The starting design is a 124-residue nanobody that sits across helices, strands and loops of its target, a cobalamin B12-binding domain-containing protein from Desulfobacula sp. All structures and binding outcomes here are computed, not measured.

Target sequence, possibly one domain of the protein: MSKESLIKQARQAVIDGDEEAAEAVAKMVIAEGINPVEIINEALTPAMTEVGDGFANEEISLPGVLIAADAMTKAIEILEPHISADEVPENMGTVVIGTIEGDIHDIGKRIVATMLRVYGFEVHDLGRDVPIDVFVEKVKELKPDIVGTSS

Starting nanobody: EVQLVESGGGVVQPGRSLRLSCAASGFAIRISAMHWVRQAPGKGLEWIGNIARSGIKNYNPSLKSLVTISRDDSTNTLYLQMNSLRAEDTAIYYCARNNGYIVTVGDPDLLDYWGKGTLVTVSS

Here is the predicted structure of the unmutated complex.
């Protein structure tokens, strides 16, 4: 199985939101000895970027984005443990994200968090319905480069 | 195959310290965010804290002064240091691996691989 074929399969699995296909292709990447970082950069990131653009252009529904993110997450879970220590990408920065107290809608947060992680940030997710004072204290503690809230 | 094996539990007197270990196999713990969670008898899960890939640590605010999480990448082992133990610290202590890519803070329901736990009993 060629690297190019696996890239196409991984990309399509993410776009389709097909977790089973994403898992299968990620396992095949490992079995073939292909560098997981290359698959993340050449297939998964571009696929999820395409999904995000489609959402922004109203071509892809919100549920469509969520299932694509789920498929990407499944692939990453399988690939990431096989990234060698000296190939771990330098952290682009630290993000603290969450939804504020009274807001139980966390879908947009999941998308933003996924895209920031894809771009190399270490994302710390406080969850939903986060009391404002808890959020502020966490930001003071971690001094993140980016703070994300929804309201 | 991912495996997490906790050890170091047992019976300890109030006021003492205890260090728990979690030996990981099937993955390198330094690449993943790793968590400690406990469950007291008849209670729900209580998230203790985590250590992210970067080494950044998050703690449950109610436990922050009593616990320290660390890891040893060379032995692939996660640690929980607990000080000034109290009777209410009696629980089964679990280590767990973060589900996915994003570091989960405070929600044990989102963790994907769990050890079998080690029992800590604090009694006189």
């Amino acid at each position: 199985m060629s690297k190019e074929s696996l890239i196409k399969q991984a990309r399509q699995a993410v776009i389709d939101g097909d977790e089973e296909a994403a898992e299968a292709v990620a396992k095949m990447v490992i079995a073939e000895g292909i560098n997981p970082v290359e698959i993340i950069n050449e297939a998964l990131t571009p696929a999820m970027t395409e999904v995000g653009d489609g959402f922004a252009n109203e071509e892809i529904s919100l549920p469509g984005v969520l299932i694509a993110a789920d498929a990407m997450t499944k692939a990453i879970e399988i690939l990431e443990p096989h990234i060698s220590a000296d190939e771990v990408p330098e952290n682009m920065g630290t993000v603290v994200i969450g939804t504020i107290e009274g807001d139980i809608h966390d879908i947009g947060k999941r998308i933003v968090a996924t895209m920031l992680r894809v771009y190399g940030f270490e994302v710390h997710d406080l969850g939903r319905d986060v009391p404002i004072d808890v959020f502020v204290e966490k930001v003071k503690e971690l001094k993140p480069d980016i703070v994300g809230t929804s309201s | 195959e991912v495996q997490l094996v906790e050890s170091g539990g047992g019976v300890v007197q109030p006021g003492r310290s205890l260090r728990l270990s979690c030996a990981a196999s099937g993955f390198a713990i330094r690449i993943s965010a790793m968590h400690w969670v406990r469950q007291a008898p008849g209670k729900g899960l209580e998230w203790i804290g985590n250590i992210a890939r970067s080494g950044i640590k998050n703690y449950n605010p109610s436990l922050k002064s009593l616990v320290t999480i660390s890891r040893d990448d060379s032995t692939n082992t996660l640690y929980l240091q607990m000080n000034s133990l109290r009777a209410e610290d009696t629980a089964i202590y679990y280590c767990a691996r973060n589900n996915g890519y994003i570091v989960t803070v405070g929600d044990p329901d989102l963790l994907d691989y769990w050890g079998k736990g080690t029992l800590v009993t604090v009694s006189s």

Residues are numbered sequentially along each chain, not by an antibody scheme. In CDR1, Phe27, Arg30 and Ile31 rest against target Pro81, Ala85 and Glu80, respectively. In CDR2, Arg53 forms a salt bridge with target Glu80, Ser54 and Asn58 make hydrogen bonds, and Ile56 lies against target His124. Framework Lys64 pairs with target Glu141. In CDR3, Tyr101 and Ile102 provide packing, while Val103 and Val105 bond backbone to backbone with the target strand carrying Val123 and Asp125.

Each candidate makes one substitution in the parent, the best design so far.

## Candidate 1: Tyr101

Carrying tyrosine 101 to lysine, the binder is predicted to bind far worse than the parent. The CDR3 tyrosine lies against target Ile76 and Arg117, whereas the lysine variant cannot be placed reliably. A positive charge beside that arginine may be unfavorable.

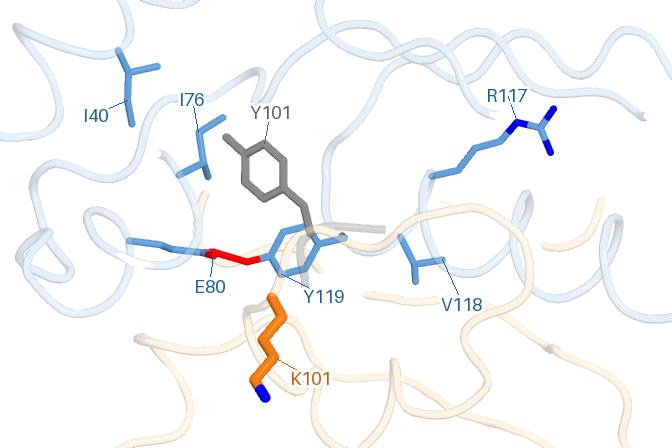
Tyrosine 101 (gray) to lysine (orange), with target residues including Ile76, Glu80 and Arg117 in blue. Dashes in these pictures mark polar contacts in a single prediction; the description keeps to bonds found in a majority of the models.

## Candidate 2: Ile56

The isoleucine 56 to tyrosine substitution sharply reduces predicted affinity. In the parent, this CDR2 isoleucine meets target His124. With tyrosine, no dependable binding arrangement emerges, perhaps because the larger ring does not fit against the target strand.

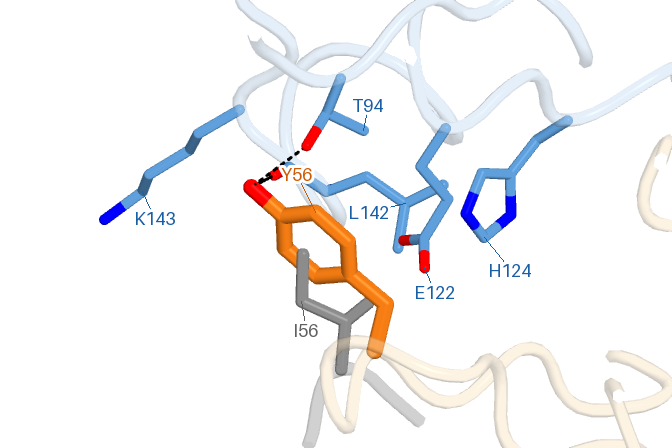
Isoleucine 56 to tyrosine, near target Thr94, His124 and Leu142.

## Candidate 3: Asn58

The modelled interaction of the asparagine 58 to leucine variant loses strength against the parent. The CDR2 asparagine hydrogen-bonds to target His124 and Lys138. Leucine has no polar side-chain group and instead leans on target Glu141 and Leu142, while binder Tyr59 gains a backbone hydrogen bond to target Lys138. The new contacts apparently do not repay the loss.

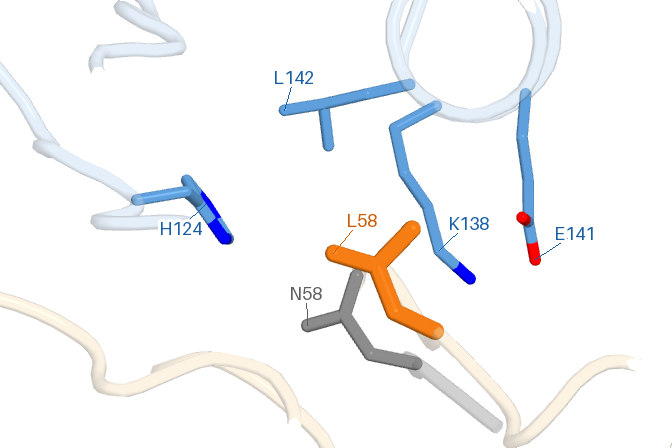
Asparagine 58 to leucine, with target His124, Lys138, Glu141 and Leu142.

## Candidate 4: Ala28

When alanine 28 to threonine is introduced into the parent, predicted binding improves. The CDR1 alanine has no lasting contact with the target. Threonine makes a backbone-to-backbone hydrogen bond with target Pro81, hydrogen-bonds to the backbone of target Ile83 and touches target Ala85. A small polar residue plausibly suits this spot, where a target helix gives way to a loop with backbone groups available for bonding. This candidate becomes the parent.

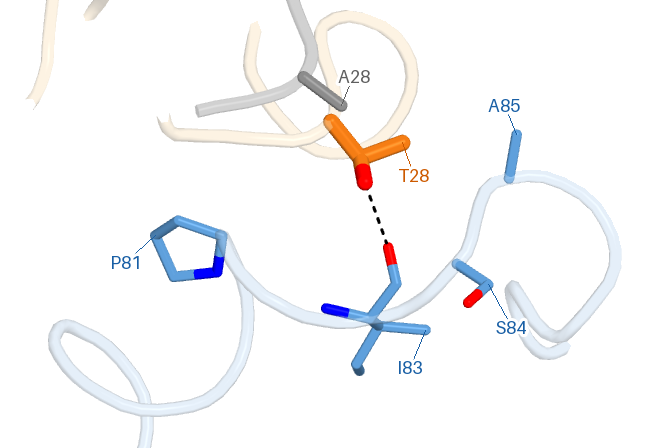
Alanine 28 to threonine, beside target Pro81, Ile83, Ser84 and Ala85.

## Candidate 5: Tyr101

After tyrosine 101 to glutamine, computed affinity is greatly reduced. In the current parent, the ring contacts target Glu77 and Arg117; with glutamine, the binder's placement becomes uncertain. Glutamine is neutral, so charge repulsion cannot account for both this result and the one with lysine.

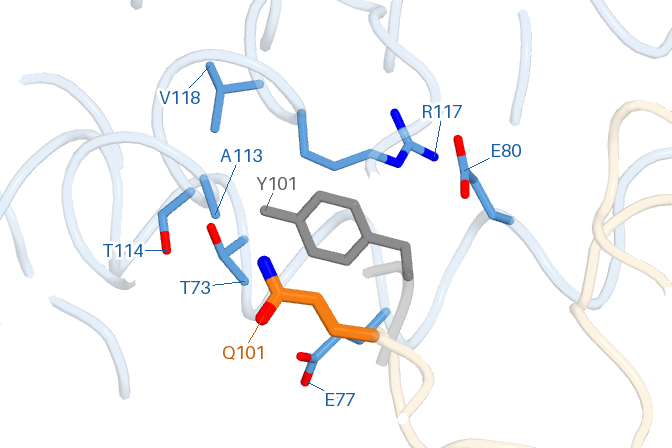
Tyrosine 101 to glutamine, overlaid on the parent's pose near target Glu77, Glu80 and Arg117.

## Candidate 6: Ser54

With serine 54 to arginine, predicted binding worsens greatly. This CDR2 serine engages target Glu122 through backbone and side-chain hydrogen bonds. Although arginine could in principle pair with a glutamate, the variant yields no convincing complex. The close approach probably requires a short side chain.

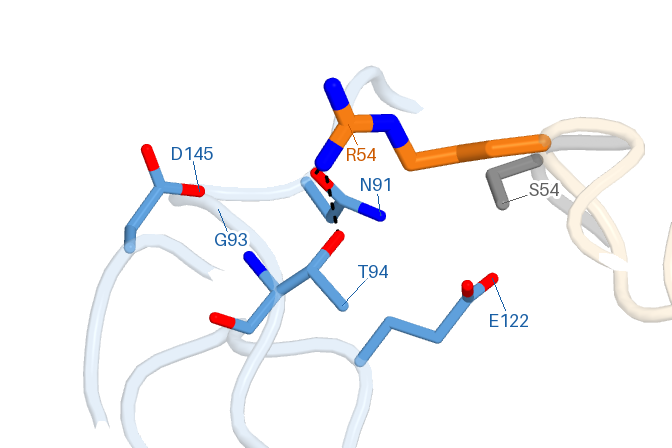
Serine 54 to arginine, with target Asn91, Thr94, Glu122 and Asp145.

## Candidate 7: Asn58

Carrying asparagine 58 to glutamate, the binder is expected to bind much worse than the parent. Glutamate keeps a hydrogen bond to target His124, forms a salt bridge with target Lys138 and touches target Leu142. Binder Arg53 also gains a backbone hydrogen bond to target Glu122. These contacts look favorable and do not explain the loss, though partly burying a charge could carry a cost.

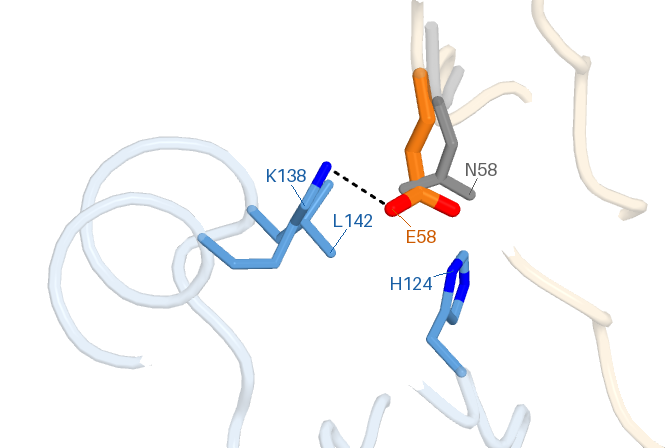
Asparagine 58 to glutamate, among target His124, Lys138 and Leu142.

## Candidate 8: Tyr101

The tyrosine 101 to asparagine substitution enhances predicted affinity. Asparagine stays against target Arg117 but gives up the ring's contact with target Glu77, so the contacts alone do not explain the gain. Its short amide may fit where the longer, more flexible lysine and glutamine do not. This candidate becomes the parent, carrying both Thr28 and Asn101.

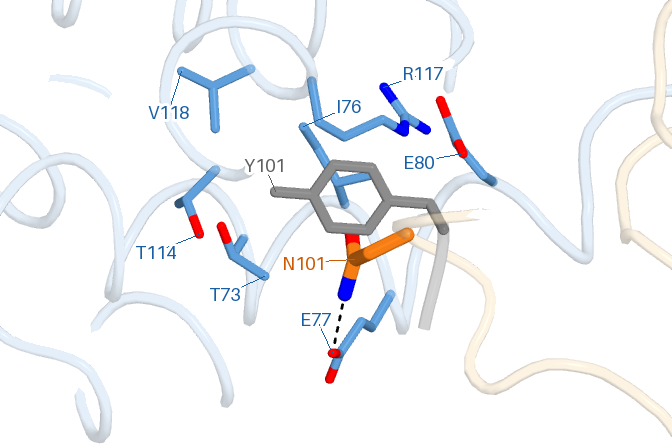
Tyrosine 101 to asparagine, near target Ile76, Glu77 and Arg117.

## Candidate 9: Thr104

The modelled interaction of the threonine 104 to serine variant keeps about the strength of the parent. Either residue only grazes target Asp125, which suggests that the methyl group at this CDR3 position contributes little. The parent retains threonine.

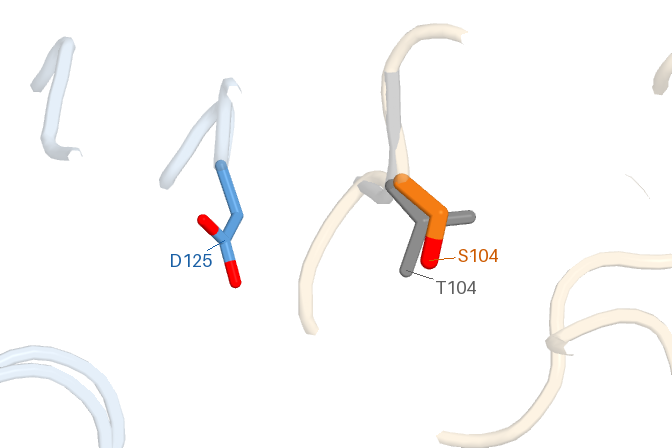
Threonine 104 to serine, beside target Asp125.

## Candidate 10: Asn58

When asparagine 58 to valine is introduced, predicted binding declines steeply. Valine rests against target Lys138 and Leu142 without the asparagine's hydrogen bonds. Binder Tyr59 gains a backbone hydrogen bond to target Lys138, but binder Ile56 loses its contact with target Leu142. Together with leucine and glutamate, this suggests that the site prefers a side chain that is polar yet uncharged.

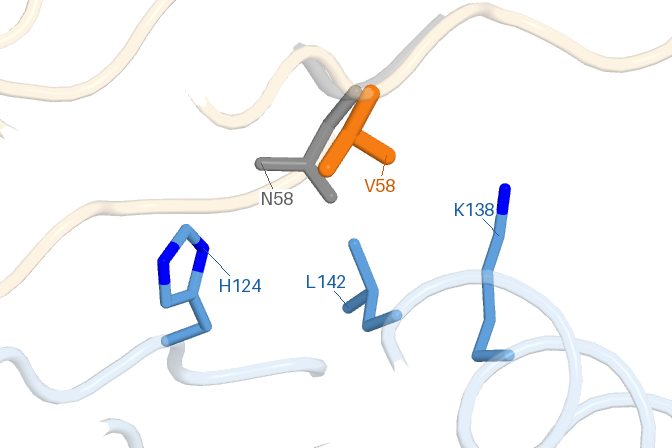
Asparagine 58 to valine, with target His124, Lys138 and Leu142.

## Candidate 11: Val105

After valine 105 to isoleucine, computed affinity is much lower. Both residues contact target Asp125 and Leu126, and isoleucine also reaches target His124. However, the backbone-to-backbone hydrogen bond with target Asp125 disappears. One extra carbon may be enough to shift CDR3 out of alignment with the strand.

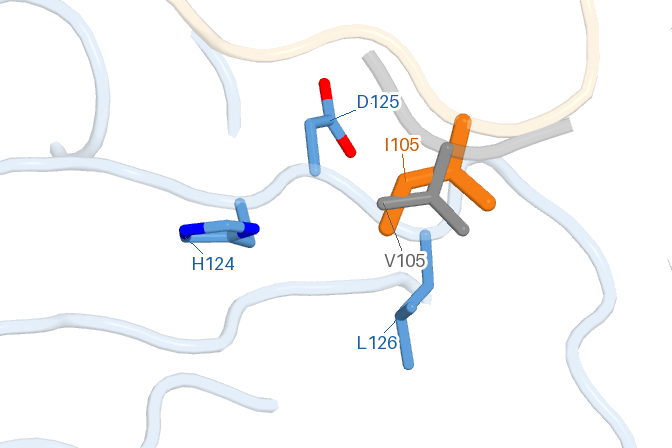
Valine 105 to isoleucine, along target His124, Asp125 and Leu126.

## Candidate 12: Arg53

With arginine 53 to aspartate, predicted binding becomes far weaker. The arginine forms a salt bridge with target Glu80 and lies against target Val88, although it is also near the positive target Arg117. Aspartate would remove that repulsion, but the variant has no reliable docked position. The likely costs are the lost reach and a negative charge facing the target glutamate.

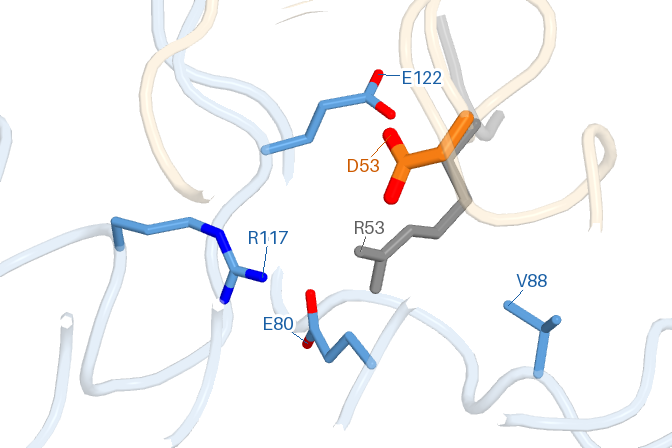
Arginine 53 to aspartate, overlaid on the parent's pose with target Glu80, Val88, Arg117 and Glu122.

## Candidate 13: Ile56

Carrying isoleucine 56 to threonine, the binder is predicted to bind far worse than the parent. The isoleucine now nestles among target Thr94, His124 and Leu142, while the threonine variant cannot be positioned with confidence. Threonine keeps the branching but is smaller and polar. Taken with the tyrosine result, this points to a need for a medium-sized hydrophobic side chain.

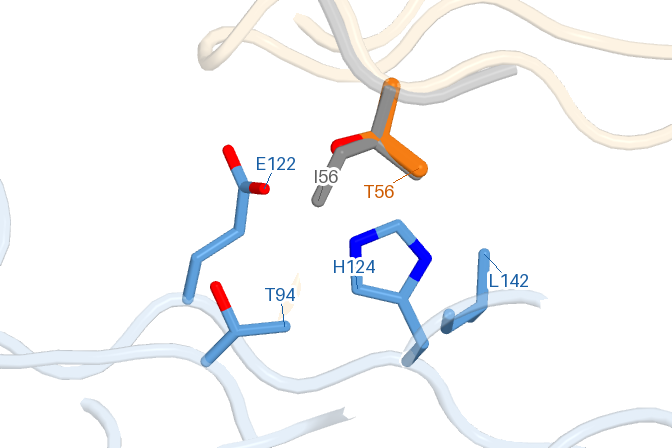
Isoleucine 56 to threonine, overlaid on the parent's pose near target Thr94, His124 and Leu142.

## Candidate 14: Ile102

The isoleucine 102 to arginine substitution strongly reduces predicted affinity. The CDR3 isoleucine fits against target Ala113, Arg117 and Val123. Arginine keeps only the contact with target Arg117, bringing like charges together. It gains a salt bridge to target Asp125, and binder Val103 newly touches target Glu122, but repulsion and lost hydrophobic packing appear to outweigh these additions.

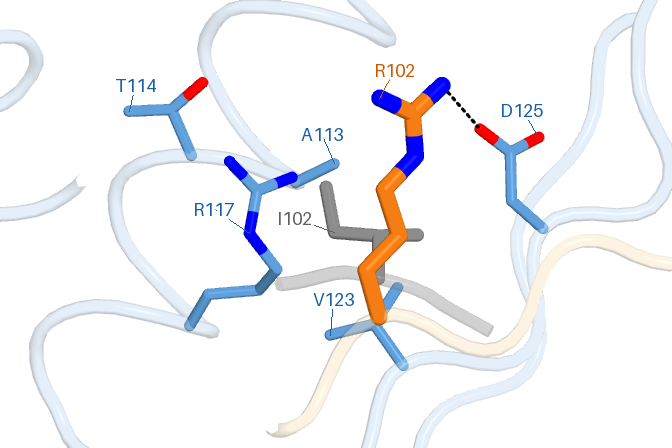
Isoleucine 102 to arginine, among target Ala113, Arg117, Val123 and Asp125.

## Candidate 15: Arg30

The modelled interaction of the arginine 30 to phenylalanine variant is far weaker than the parent's. This CDR1 arginine lies against target Val88 in the current parent, whereas phenylalanine finds no persistent partner. The rigid ring may be unable to follow the path of the flexible arginine.

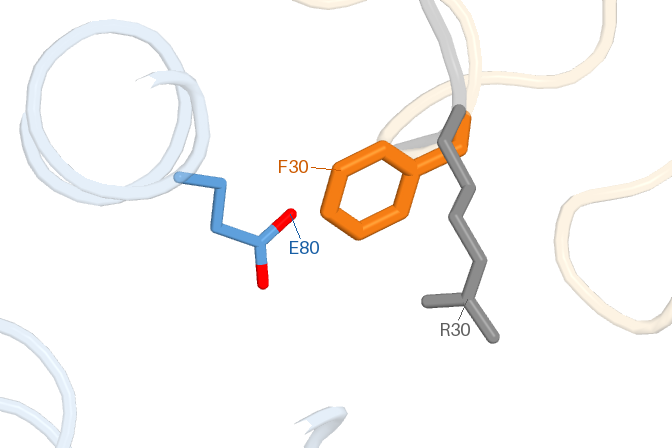
Arginine 30 to phenylalanine, with the parent overlaid on the variant's pose near target Glu80.

## Candidate 16: Lys57

When lysine 57 to phenylalanine is introduced, predicted binding declines sharply. The CDR2 lysine only brushes target Glu141 and Leu142, yet the variant produces no trustworthy complex. Such light contacts do not explain so large an effect. Lysine may support the loop's shape or offer longer-range attraction to the target glutamate.

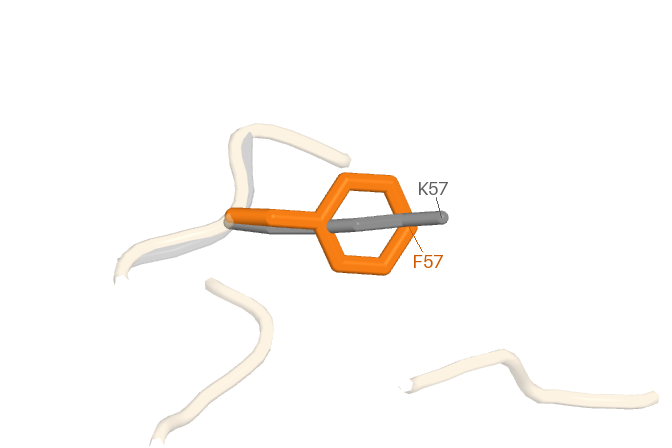
Lysine 57 to phenylalanine, overlaid on the parent's pose, with no target residue near enough to show.

## Candidate 17: Arg30

After arginine 30 to methionine, computed affinity is greatly reduced. Methionine keeps the contact with target Val88 and adds target Ala85, so lost packing is not an explanation. Both methionine and phenylalanine remove a positive charge, suggesting that charge or polarity matters here even without a salt bridge.

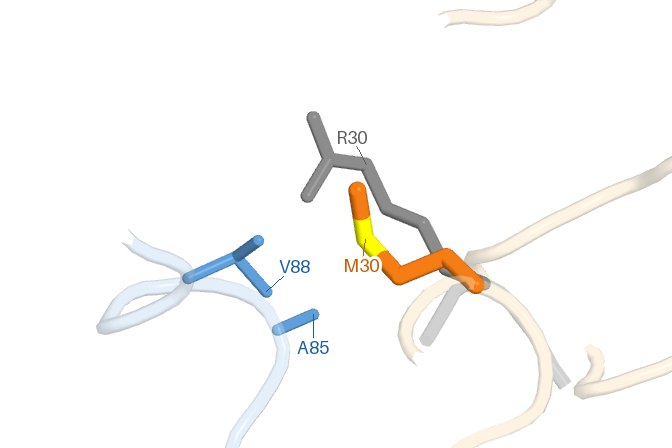
Arginine 30 to methionine, beside target Ala85 and Val88.

## The resulting design

The best design is candidate 8, which combines alanine 28 to threonine with tyrosine 101 to asparagine. It is predicted to bind far better than the starting nanobody, with moderate confidence in the modelled interface.

Final nanobody: EVQLVESGGGVVQPGRSLRLSCAASGFTIRISAMHWVRQAPGKGLEWIGNIARSGIKNYNPSLKSLVTISRDDSTNTLYLQMNSLRAEDTAIYYCARNNGNIVTVGDPDLLDYWGKGTLVTVSS

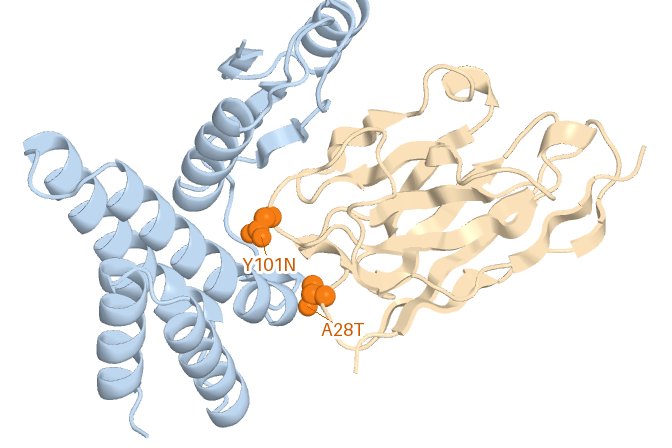
The final complex, with the target in pale blue, the binder in pale orange and its substituted Thr28 and Asn101 side chains as orange spheres.

The predictions favor a binder that pairs the backbone of Val103 and Val105 with the target strand from Val123 to Asp125, supported by hydrophobic Ile102. In CDR2, they favor positive Arg53 facing target Glu80, small Ser54 at target Glu122, hydrophobic Ile56 against target His124 and Leu142, and neutral Asn58 bridging target His124 and Lys138. The predicted gains come from compact polar residues: Thr28 at the target backbone around Pro81 and Ile83, and Asn101 beside target Arg117.

On the binder, the predictions argue against added bulk at positions 54, 56 and 105, a small polar residue at 56, and hydrophobic or acidic replacements at 58. They also disfavor lysine or glutamine at 101, arginine at 102, charge reversal at 53, and hydrophobic replacements for Arg30 or Lys57. Extra packing or a new salt bridge is not enough to improve predicted binding when it displaces a residue that already suits its site.